Editing a minibinder against a bacterial anti-sigma factor antagonist

The target is a bacterial anti-sigma factor antagonist.

Target sequence: MFNTMRIEIEAPTSAGQAVIQLHGKLDANTTMIVEQTLLSEIAAGQKHLVIDCANMDFISSAGLKALIMAIKKTKVFGGTITLVALQKNVKDVLDMSGLLPLFIIQDTRAGTAK

Starting binder sequence: SIKERRKALVEELVAVLREDQTEVLRERGVSEEETKKAVETSLDRFRRFVDIKTGEKDPKKRREAVKDFIKSFVDNVYDIYLLLKNN

Predicted complex (target, then binder):
Amino acid sequence: MFNTMRIEIEAPTSAGQAVIQLHGKLDANTTMIVEQTLLSEIAAGQKHLVIDCANMDFISSAGLKALIMAIKKTKVFGGTITLVALQKNVKDVLDMSGLLPLFIIQDTRAGTAK
Amino acid sequence: SIKERRKALVEELVAVLREDQTEVLRERGVSEEETKKAVETSLDRFRRFVDIKTGEKDPKKRREAVKDFIKSFVDNVYDIYLLLKNN
Repeated sequence: MFNTMRIEIEAPTSAGQAVIQLHGKLDANTTMIVEQTLLSEIAAGQKHLVIDCANMDFISSAGLKALIMAIKKTKVFGGTITLVALQKNVKDVLDMSGLLPLFIIQDTRAGTAK
Repeated sequence: SIKERRKALVEELVAVLREDQTEVLRERGVSEEETKKAVETSLDRFRRFVDIKTGEKDPKKRREAVKDFIKSFVDNVYDIYLLLKNN
């Protein structure tokens, strides 16, 4: 199915963190729109992103590109990216790829002031 | 046995990944010591997760997905190395 990703951008938390919800699959069909969304938020001055992954049920090798590009840009601005509520299959892929240490990993938003 | 053939196939894929990642890092000027460390860390992760489901139930399509991950891991190894080094 084309474009199986819905992206919801929330108003910043009381701690000033941008919260972005990903719904669906991060794959070859969706990696570009996800990447562009994340990079645009960082370029707009959001140094500390929270990505809510509770409803992201799949990531392919092509989807890894969006996360790599986002963390590269965040480091330029001295910021962080927090991944919240990663599903096991997605977390395993990120672990296998070596990406997990680059992110702050949390089970719930409670650690992000939400 | 099927388990023994799978292990042999995994080690063959590991050898390809080791060689290709090593080449990428050496071409970028990464020291021999840092190259070996980064590559062996990547291989340890790959061995642990090689059977990760990609959402494909068809064995042929699953093998193609694994090949796509190998290519991605080779393509990204230098970016990940730099990000981890500077973290």

All structures and binding effects described here are computed predictions, not measurements.

The first mutant combines p.Asp68Val and p.Asp79Glu in the binder's third helix. Asp68 only grazes target Ser61, while Asp79 lies against target Lys72 and forms a salt bridge with it. Against the target, the pair makes for a much worse predicted binder. The mutant cannot be placed reliably, and either edit could be responsible, so we keep the starting design.

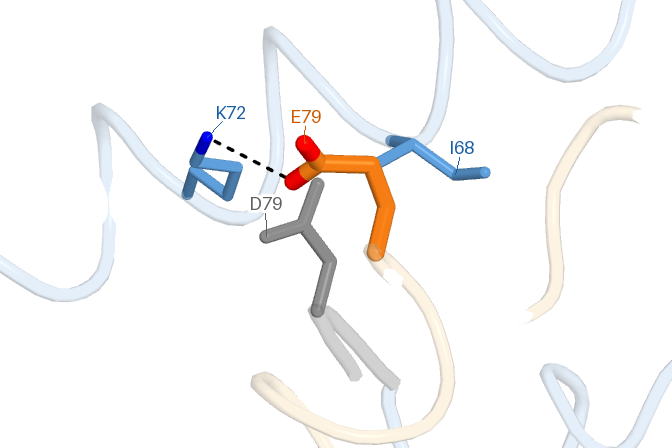
The p.Asp79Glu edit beside target Ile68 and Lys72, with the old side chain gray, the new one orange and target residues blue. In every panel, a dashed line is a polar contact in that particular model; the text goes by what most predictions agree on, which may be fewer bonds.

Next come p.Phe46Ile and p.Phe49Met in the second helix. Phe46 brushes target Met96, and Phe49 rests on target Asp92, Asp95 and Met96. For this mutant, we'd expect weaker binding than the starting design's. No dependable binding arrangement emerges; perhaps the smaller side chains cannot replace the packing of one or both rings.

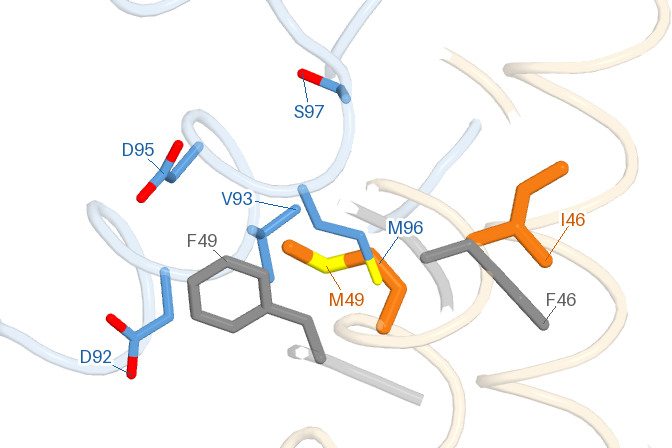
The p.Phe49Met and p.Phe46Ile edits, overlaid on the earlier pose, near target Asp92, Asp95 and Met96.

The edit p.Asp68Ser, on its own, changes the binder aspartate at the edge of target Ser61. It greatly weakens predicted affinity, and the binder's placement becomes uncertain. Asp68 seems to matter more than its slight contact can explain.

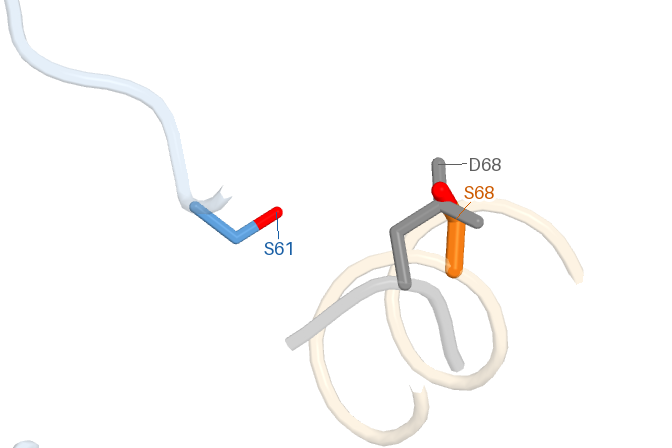
The p.Asp68Ser edit beside target Ser61.

Another mutant pairs p.Phe49Trp, at the ring covering target Asp92, Asp95 and Met96, with p.Ser72Ala, at a third-helix serine that just reaches target Ser61 and Leu64. Edited this way, the binder is predicted to bind less strongly. It finds no convincing pose. Tryptophan may be too bulky here, but its effect cannot be separated from losing the serine hydroxyl.

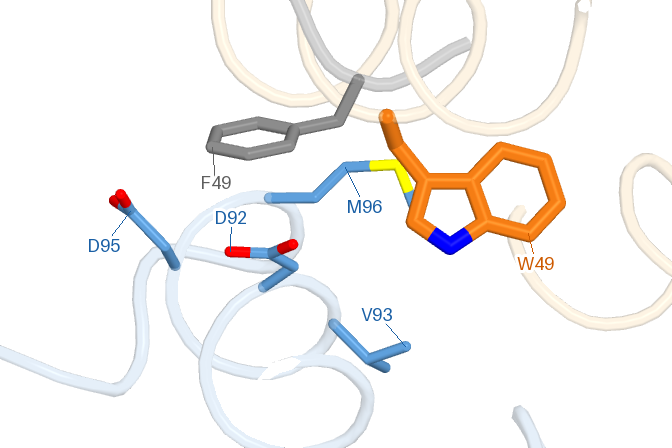
The p.Phe49Trp edit, overlaid on the earlier pose, with target Asp92, Val93, Asp95 and Met96.

The edit p.Arg63Tyr replaces a third-helix arginine that has no lasting contact with the target. Here the call is that predicted binding is down. Tyrosine does not engage the target either, although binder Ser72 now settles against target Ser61. These contacts do not explain the loss.

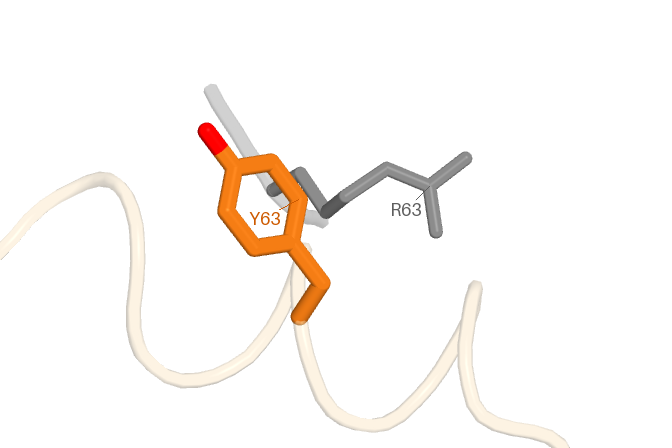
The p.Arg63Tyr edit, with no target residue close enough to draw.

With p.Asp68Glu, the binder residue skimming target Ser61 keeps its charge and lengthens by one methylene. This makes for a much worse binder in the prediction, with no reliable placement. Since valine, serine and glutamate all appear in poor mutants, I suspect aspartate's particular combination of reach and charge matters. The starting sequence remains the best design so far.

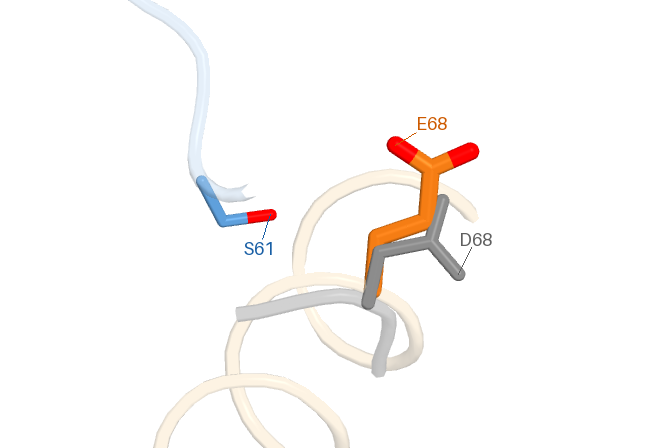
The p.Asp68Glu edit beside target Ser61.

Now take p.Ser72Phe with p.Leu84Asn, both in the third helix. Ser72 has only glancing contact with target Ser61 and Leu64, while Leu84 sits against target Pro101 and Leu102. We'd expect this mutant to bind far more strongly than the starting design, and both edits are carried forward.

Phe72 spreads across target Ser61, Leu64, Ile68 and Ser97, and Asn84 hydrogen-bonds to the backbone of target Gly98. Binder Asn87 gains a hydrogen bond to the target's Pro101 backbone and packing against its Leu102, while binder Phe73 loses target Ser97. The new ring probably fills a partly hydrophobic patch that serine left open, with the amide securing the helix end, though this mutant cannot apportion the credit.

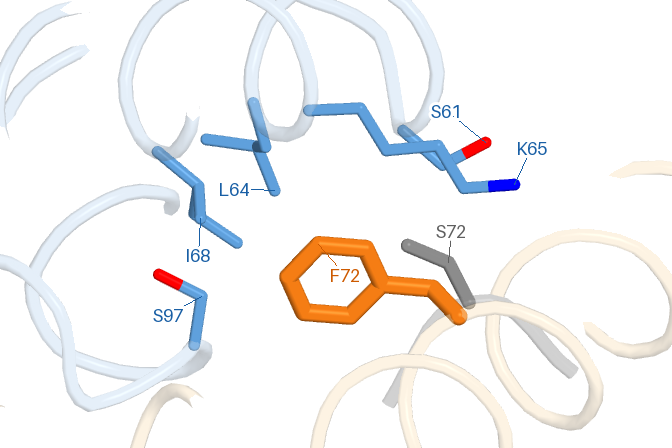
The p.Ser72Phe edit among target Ser61, Leu64, Lys65, Ile68 and Ser97.

On that background come p.Phe69Leu and p.Asn76Leu, in the same helix. Phe69 contacts target Ser61, Leu64 and Val93, and Asn76 meets target Ile68. The pair sharply weakens predicted affinity and leaves the pose unresolved. Leucine may cover too little at 69 or have an unsuitable shape at 76, despite the hydrophobic partner there.

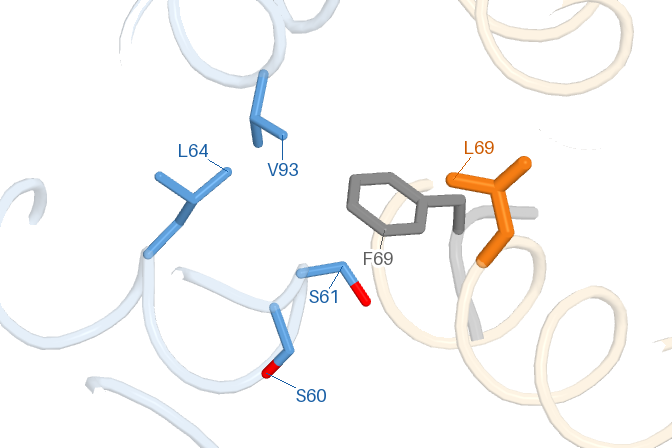
The p.Phe69Leu edit with target Ser60, Ser61, Leu64 and Val93.

Near the end of the third helix, p.Leu83Phe replaces a leucine nestled against target Lys72, Lys75 and Leu102. With this edit, the binder is expected to bind far less strongly. There is no trustworthy pose to inspect, but a larger, rigid ring plausibly crowds a space that accommodates leucine.

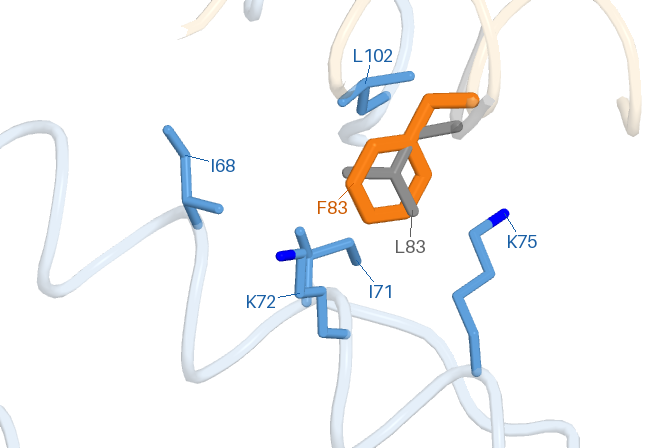
The p.Leu83Phe edit among target Ile68, Ile71, Lys72, Lys75 and Leu102.

The edit p.Asp79Tyr replaces the binder's salt-bridge partner for target Lys72. The computed call is that binding is sharply down, and the binder has no well-defined position. Losing the negative charge opposite the lysine is a likely cause, though the added bulk could also contribute.

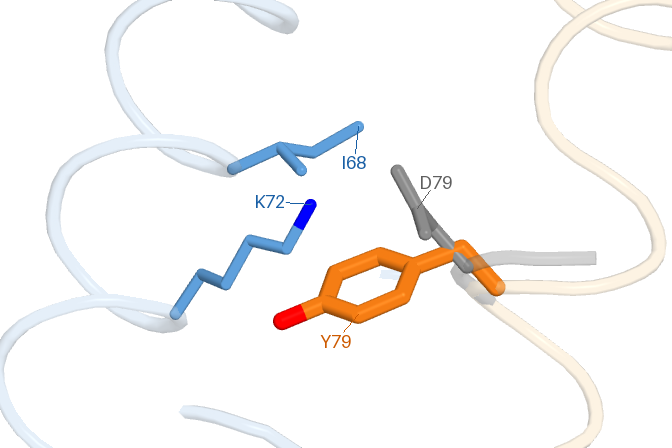
The p.Asp79Tyr edit beside target Ile68 and Lys72.

The next mutant joins p.Asn76Phe, facing target Ile68, to p.Leu83Phe, facing target Lys72, Lys75 and Leu102. Together they make for a much worse predicted binder than the best design so far, with no credible placement. The edit at 83 was already damaging alone, so we learn only that a ring at 76 does not rescue it.

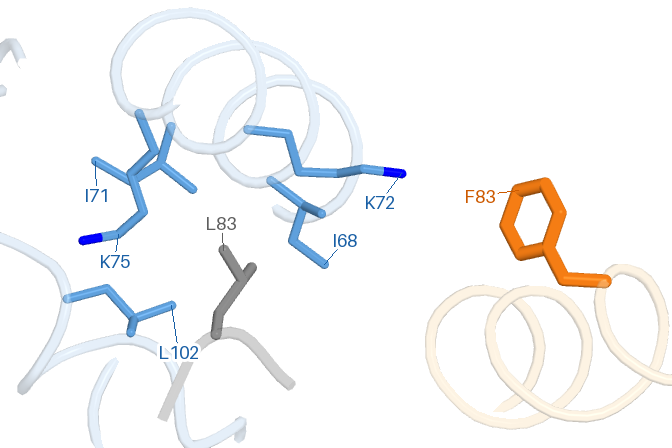
The p.Leu83Phe edit, overlaid on the earlier pose, near target Ile71, Lys72, Lys75 and Leu102.

With p.Phe69Ala, a methyl group replaces the binder ring lying on target Ser61, Leu64 and Val93. We'd expect weaker binding than for the best design so far. Alanine keeps no consistent contact with the target, which suggests that this position needs a large side chain to reach the hydrophobic patch.

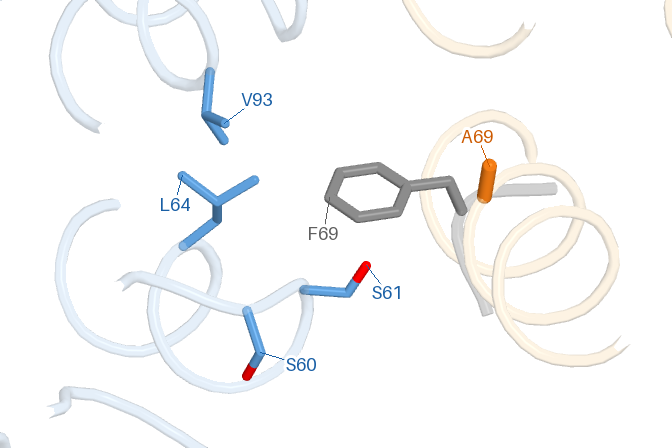
The p.Phe69Ala edit with target Ser60, Ser61, Leu64 and Val93.

Next, p.Arg45Glu accompanies the reversion p.Asn84Leu. Arg45, in the second helix, leans on target Met96 and Gly98, and Asn84 hydrogen-bonds to that glycine's backbone. The combination greatly weakens modelled affinity. Glu45 keeps the same packing partners and Leu84 returns to target Pro101 and Leu102, but the backbone bond is gone. Binder Asn87 also loses target Leu102, although binder Phe73 regains target Ser97. The cost may come from a looser helix end, a new negative charge near target Asp95, or both.

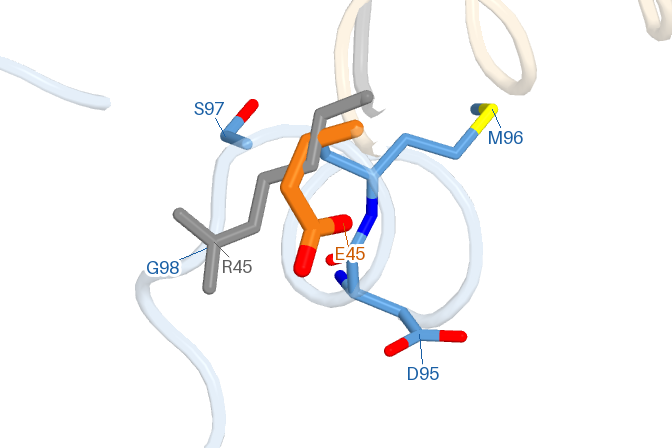
The p.Arg45Glu edit near target Asp95, Met96, Ser97 and Gly98.

The edits p.Thr54Lys and p.Leu82Tyr fall in the second and third helices, at residues with no sustained target contact. So edited, the binder is predicted to bind more strongly, and this becomes the best design so far. Neither new side chain engages the target, though binder Asp68 gains a hydrogen bond to target Ser61. The benefit is presumably indirect, and the contacts do not reveal which edit supplies it.

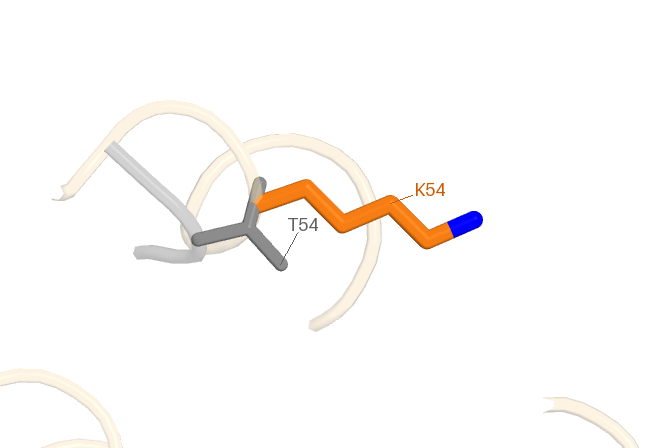
The p.Thr54Lys edit, with no target residue near enough to show.

In the second helix, p.Ile52Phe changes a residue resting on target Met96. The call is that predicted binding is up, and the edit is kept. Phe52 retains target Met96 and also reaches Val93. The broader hydrophobic contact probably outweighs the loss of the hydrogen bond between binder Asp68 and target Ser61.

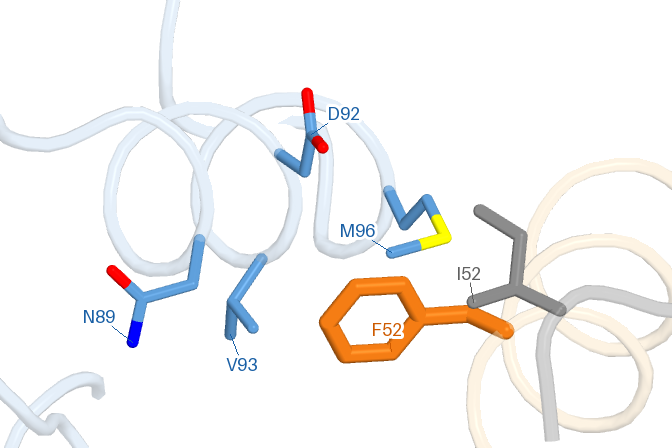
The p.Ile52Phe edit with target Asn89, Asp92, Val93 and Met96.

Then p.Phe72Leu is paired with p.Asn76Ser. Phe72 spans target Ser61, Leu64, Ile68 and Ser97, and Asn76 shares that isoleucine. These edits make for a much worse predicted binder. Leu72 touches target Ser61, Leu64 and Lys65 but misses Ile68 and Ser97, and Ser76 scarcely reaches Ile68. Farther along, binder Ile80 and Asn84 lose their packing and hydrogen bond to target Gly98, and binder Asn87 loses target Leu102. Thinner packing around target Ile68 may unseat the rest of the helix.

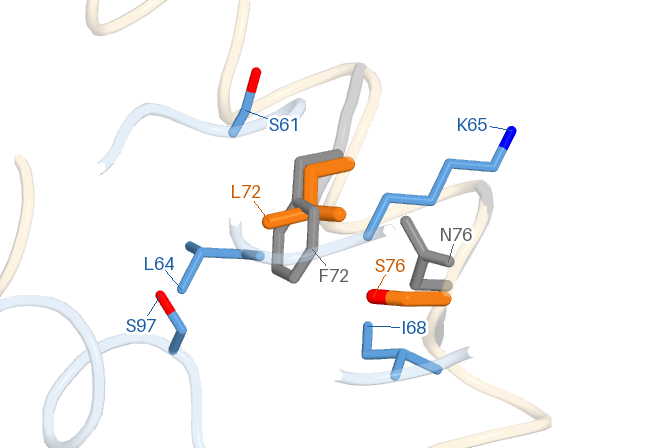
The p.Phe72Leu and p.Asn76Ser edits among target Ser61, Leu64, Lys65, Ile68 and Ser97.

Another third-helix mutant carries p.Phe73Val and p.Asp79Glu. In the best design so far, Phe73 touches target Ser97 and Asp79 pairs with target Lys72. We'd expect binding on par with that design's, and the edits are not adopted. Glu79 preserves the salt bridge. Val73 falls out of contact, while binder Phe69 trades target Ser61, Leu64 and Val93 for Ser97. Either acid seems workable at 79, which hints that p.Asp68Val was the problem in the first mutant.

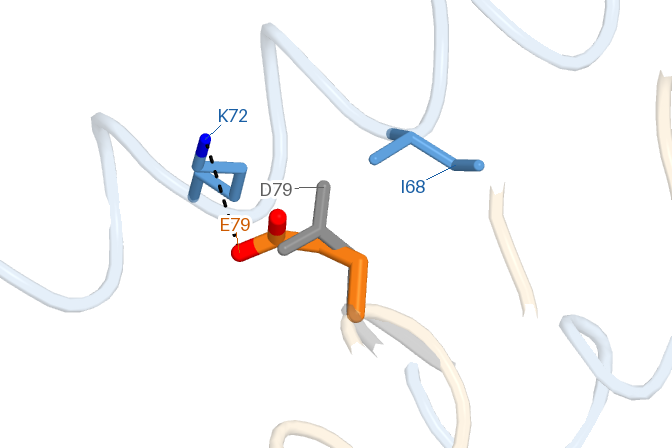
The p.Asp79Glu edit beside target Ile68 and Lys72.

Now consider p.Arg48Met with p.Ile80Thr. Arg48, in the second helix, forms a salt bridge with target Asp95 and lies along Met96; Ile80, in the third, covers target Gly98 and Leu99. The pair weakens predicted affinity. Met48 keeps only target Met96 and Thr80 only target Gly98. Binder Asp68 gains hydrogen bonds to target Ser61, and binder Asp79 reaches target Ile68, but these apparently cannot offset the lost salt bridge, the lost hydrophobic contact, or both.

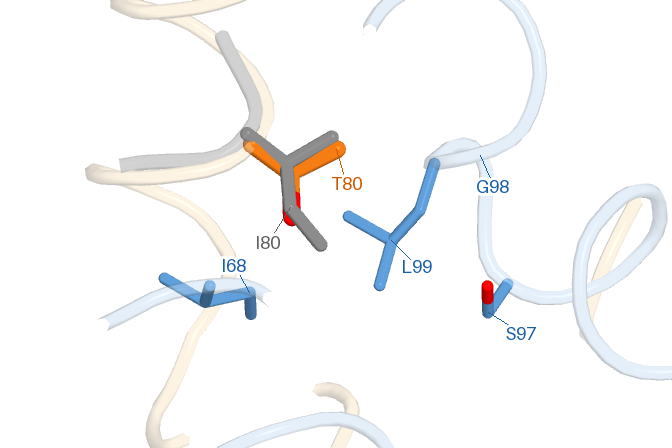
The p.Ile80Thr edit near target Ile68, Ser97, Gly98 and Leu99.

The edits p.Phe52His and p.Leu83Ile change the binder ring on target Val93 and Met96 and the leucine against target Ile71, Lys72 and Leu102. With both, the binder is expected to bind much less strongly. His52 retains only target Met96, and Ile83 only target Leu102. Binder Phe72 gains target Leu99, but binder Ile80 and Asn84 let go of target Gly98, and binder Asn87 of target Leu102. A more polar ring may suit the first patch poorly, and branching near the backbone may disturb the helix end.

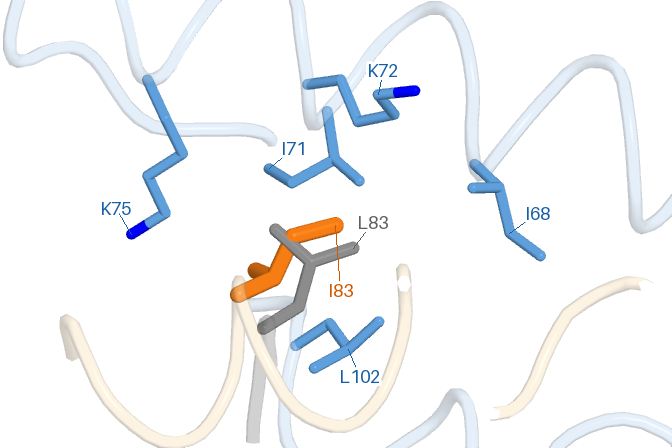
The p.Leu83Ile edit among target Ile68, Ile71, Lys72, Lys75 and Leu102.

The best design overall carries p.Ile52Phe, p.Thr54Lys, p.Ser72Phe, p.Leu82Tyr and p.Leu84Asn. It is predicted to bind far better than the starting design, through a confidently modelled interface.

Final binder sequence: SIKERRKALVEELVAVLREDQTEVLRERGVSEEETKKAVETSLDRFRRFVDFKKGEKDPKKRREAVKDFIKFFVDNVYDIYYLNKNN

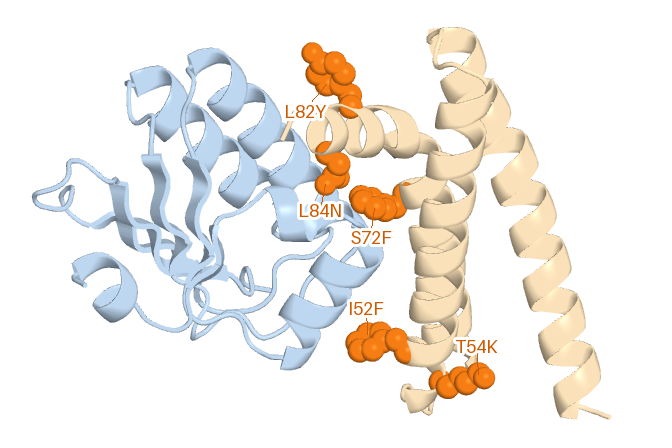
The whole final complex, with the target pale blue, the binder pale orange and side chains that differ from the start as orange spheres.

For this target, the predictions favor broad hydrophobic coverage bordered by specific polar contacts. From the binder's second helix, Phe49 and Phe52 cover target Met96, with Phe52 extending to Val93. From the third, Phe69 and Phe72 together cover target Ser61, Leu64, Ile68, Val93 and Ser97. Farther along, aliphatic side chains are preferred: Ile80 against target Leu99, and Leu83 against target Ile71, Lys72 and Leu102. Binder Phe73 looks more negotiable.

Around that core, the favored binder has an acid at 79 for target Lys72, Arg48 for target Asp95, Arg45 over target Met96 and Gly98, and Asn76 against target Ile68. Its Asn84 and Asn87 hydrogen-bond to the target backbone at Gly98 and Pro101, with Asn87 also reaching target Lys75. Several of these preferences rest on paired edits and are correspondingly less certain.

The predictions argue against shrinking the rings at binder positions 69 and 72, putting phenylalanine at 83, or trading the acid at 79 for tyrosine. They also favor keeping Asp68, Arg63 and the Lys54 and Tyr82 pair, so a binder residue with little or no target contact should not be assumed free to change.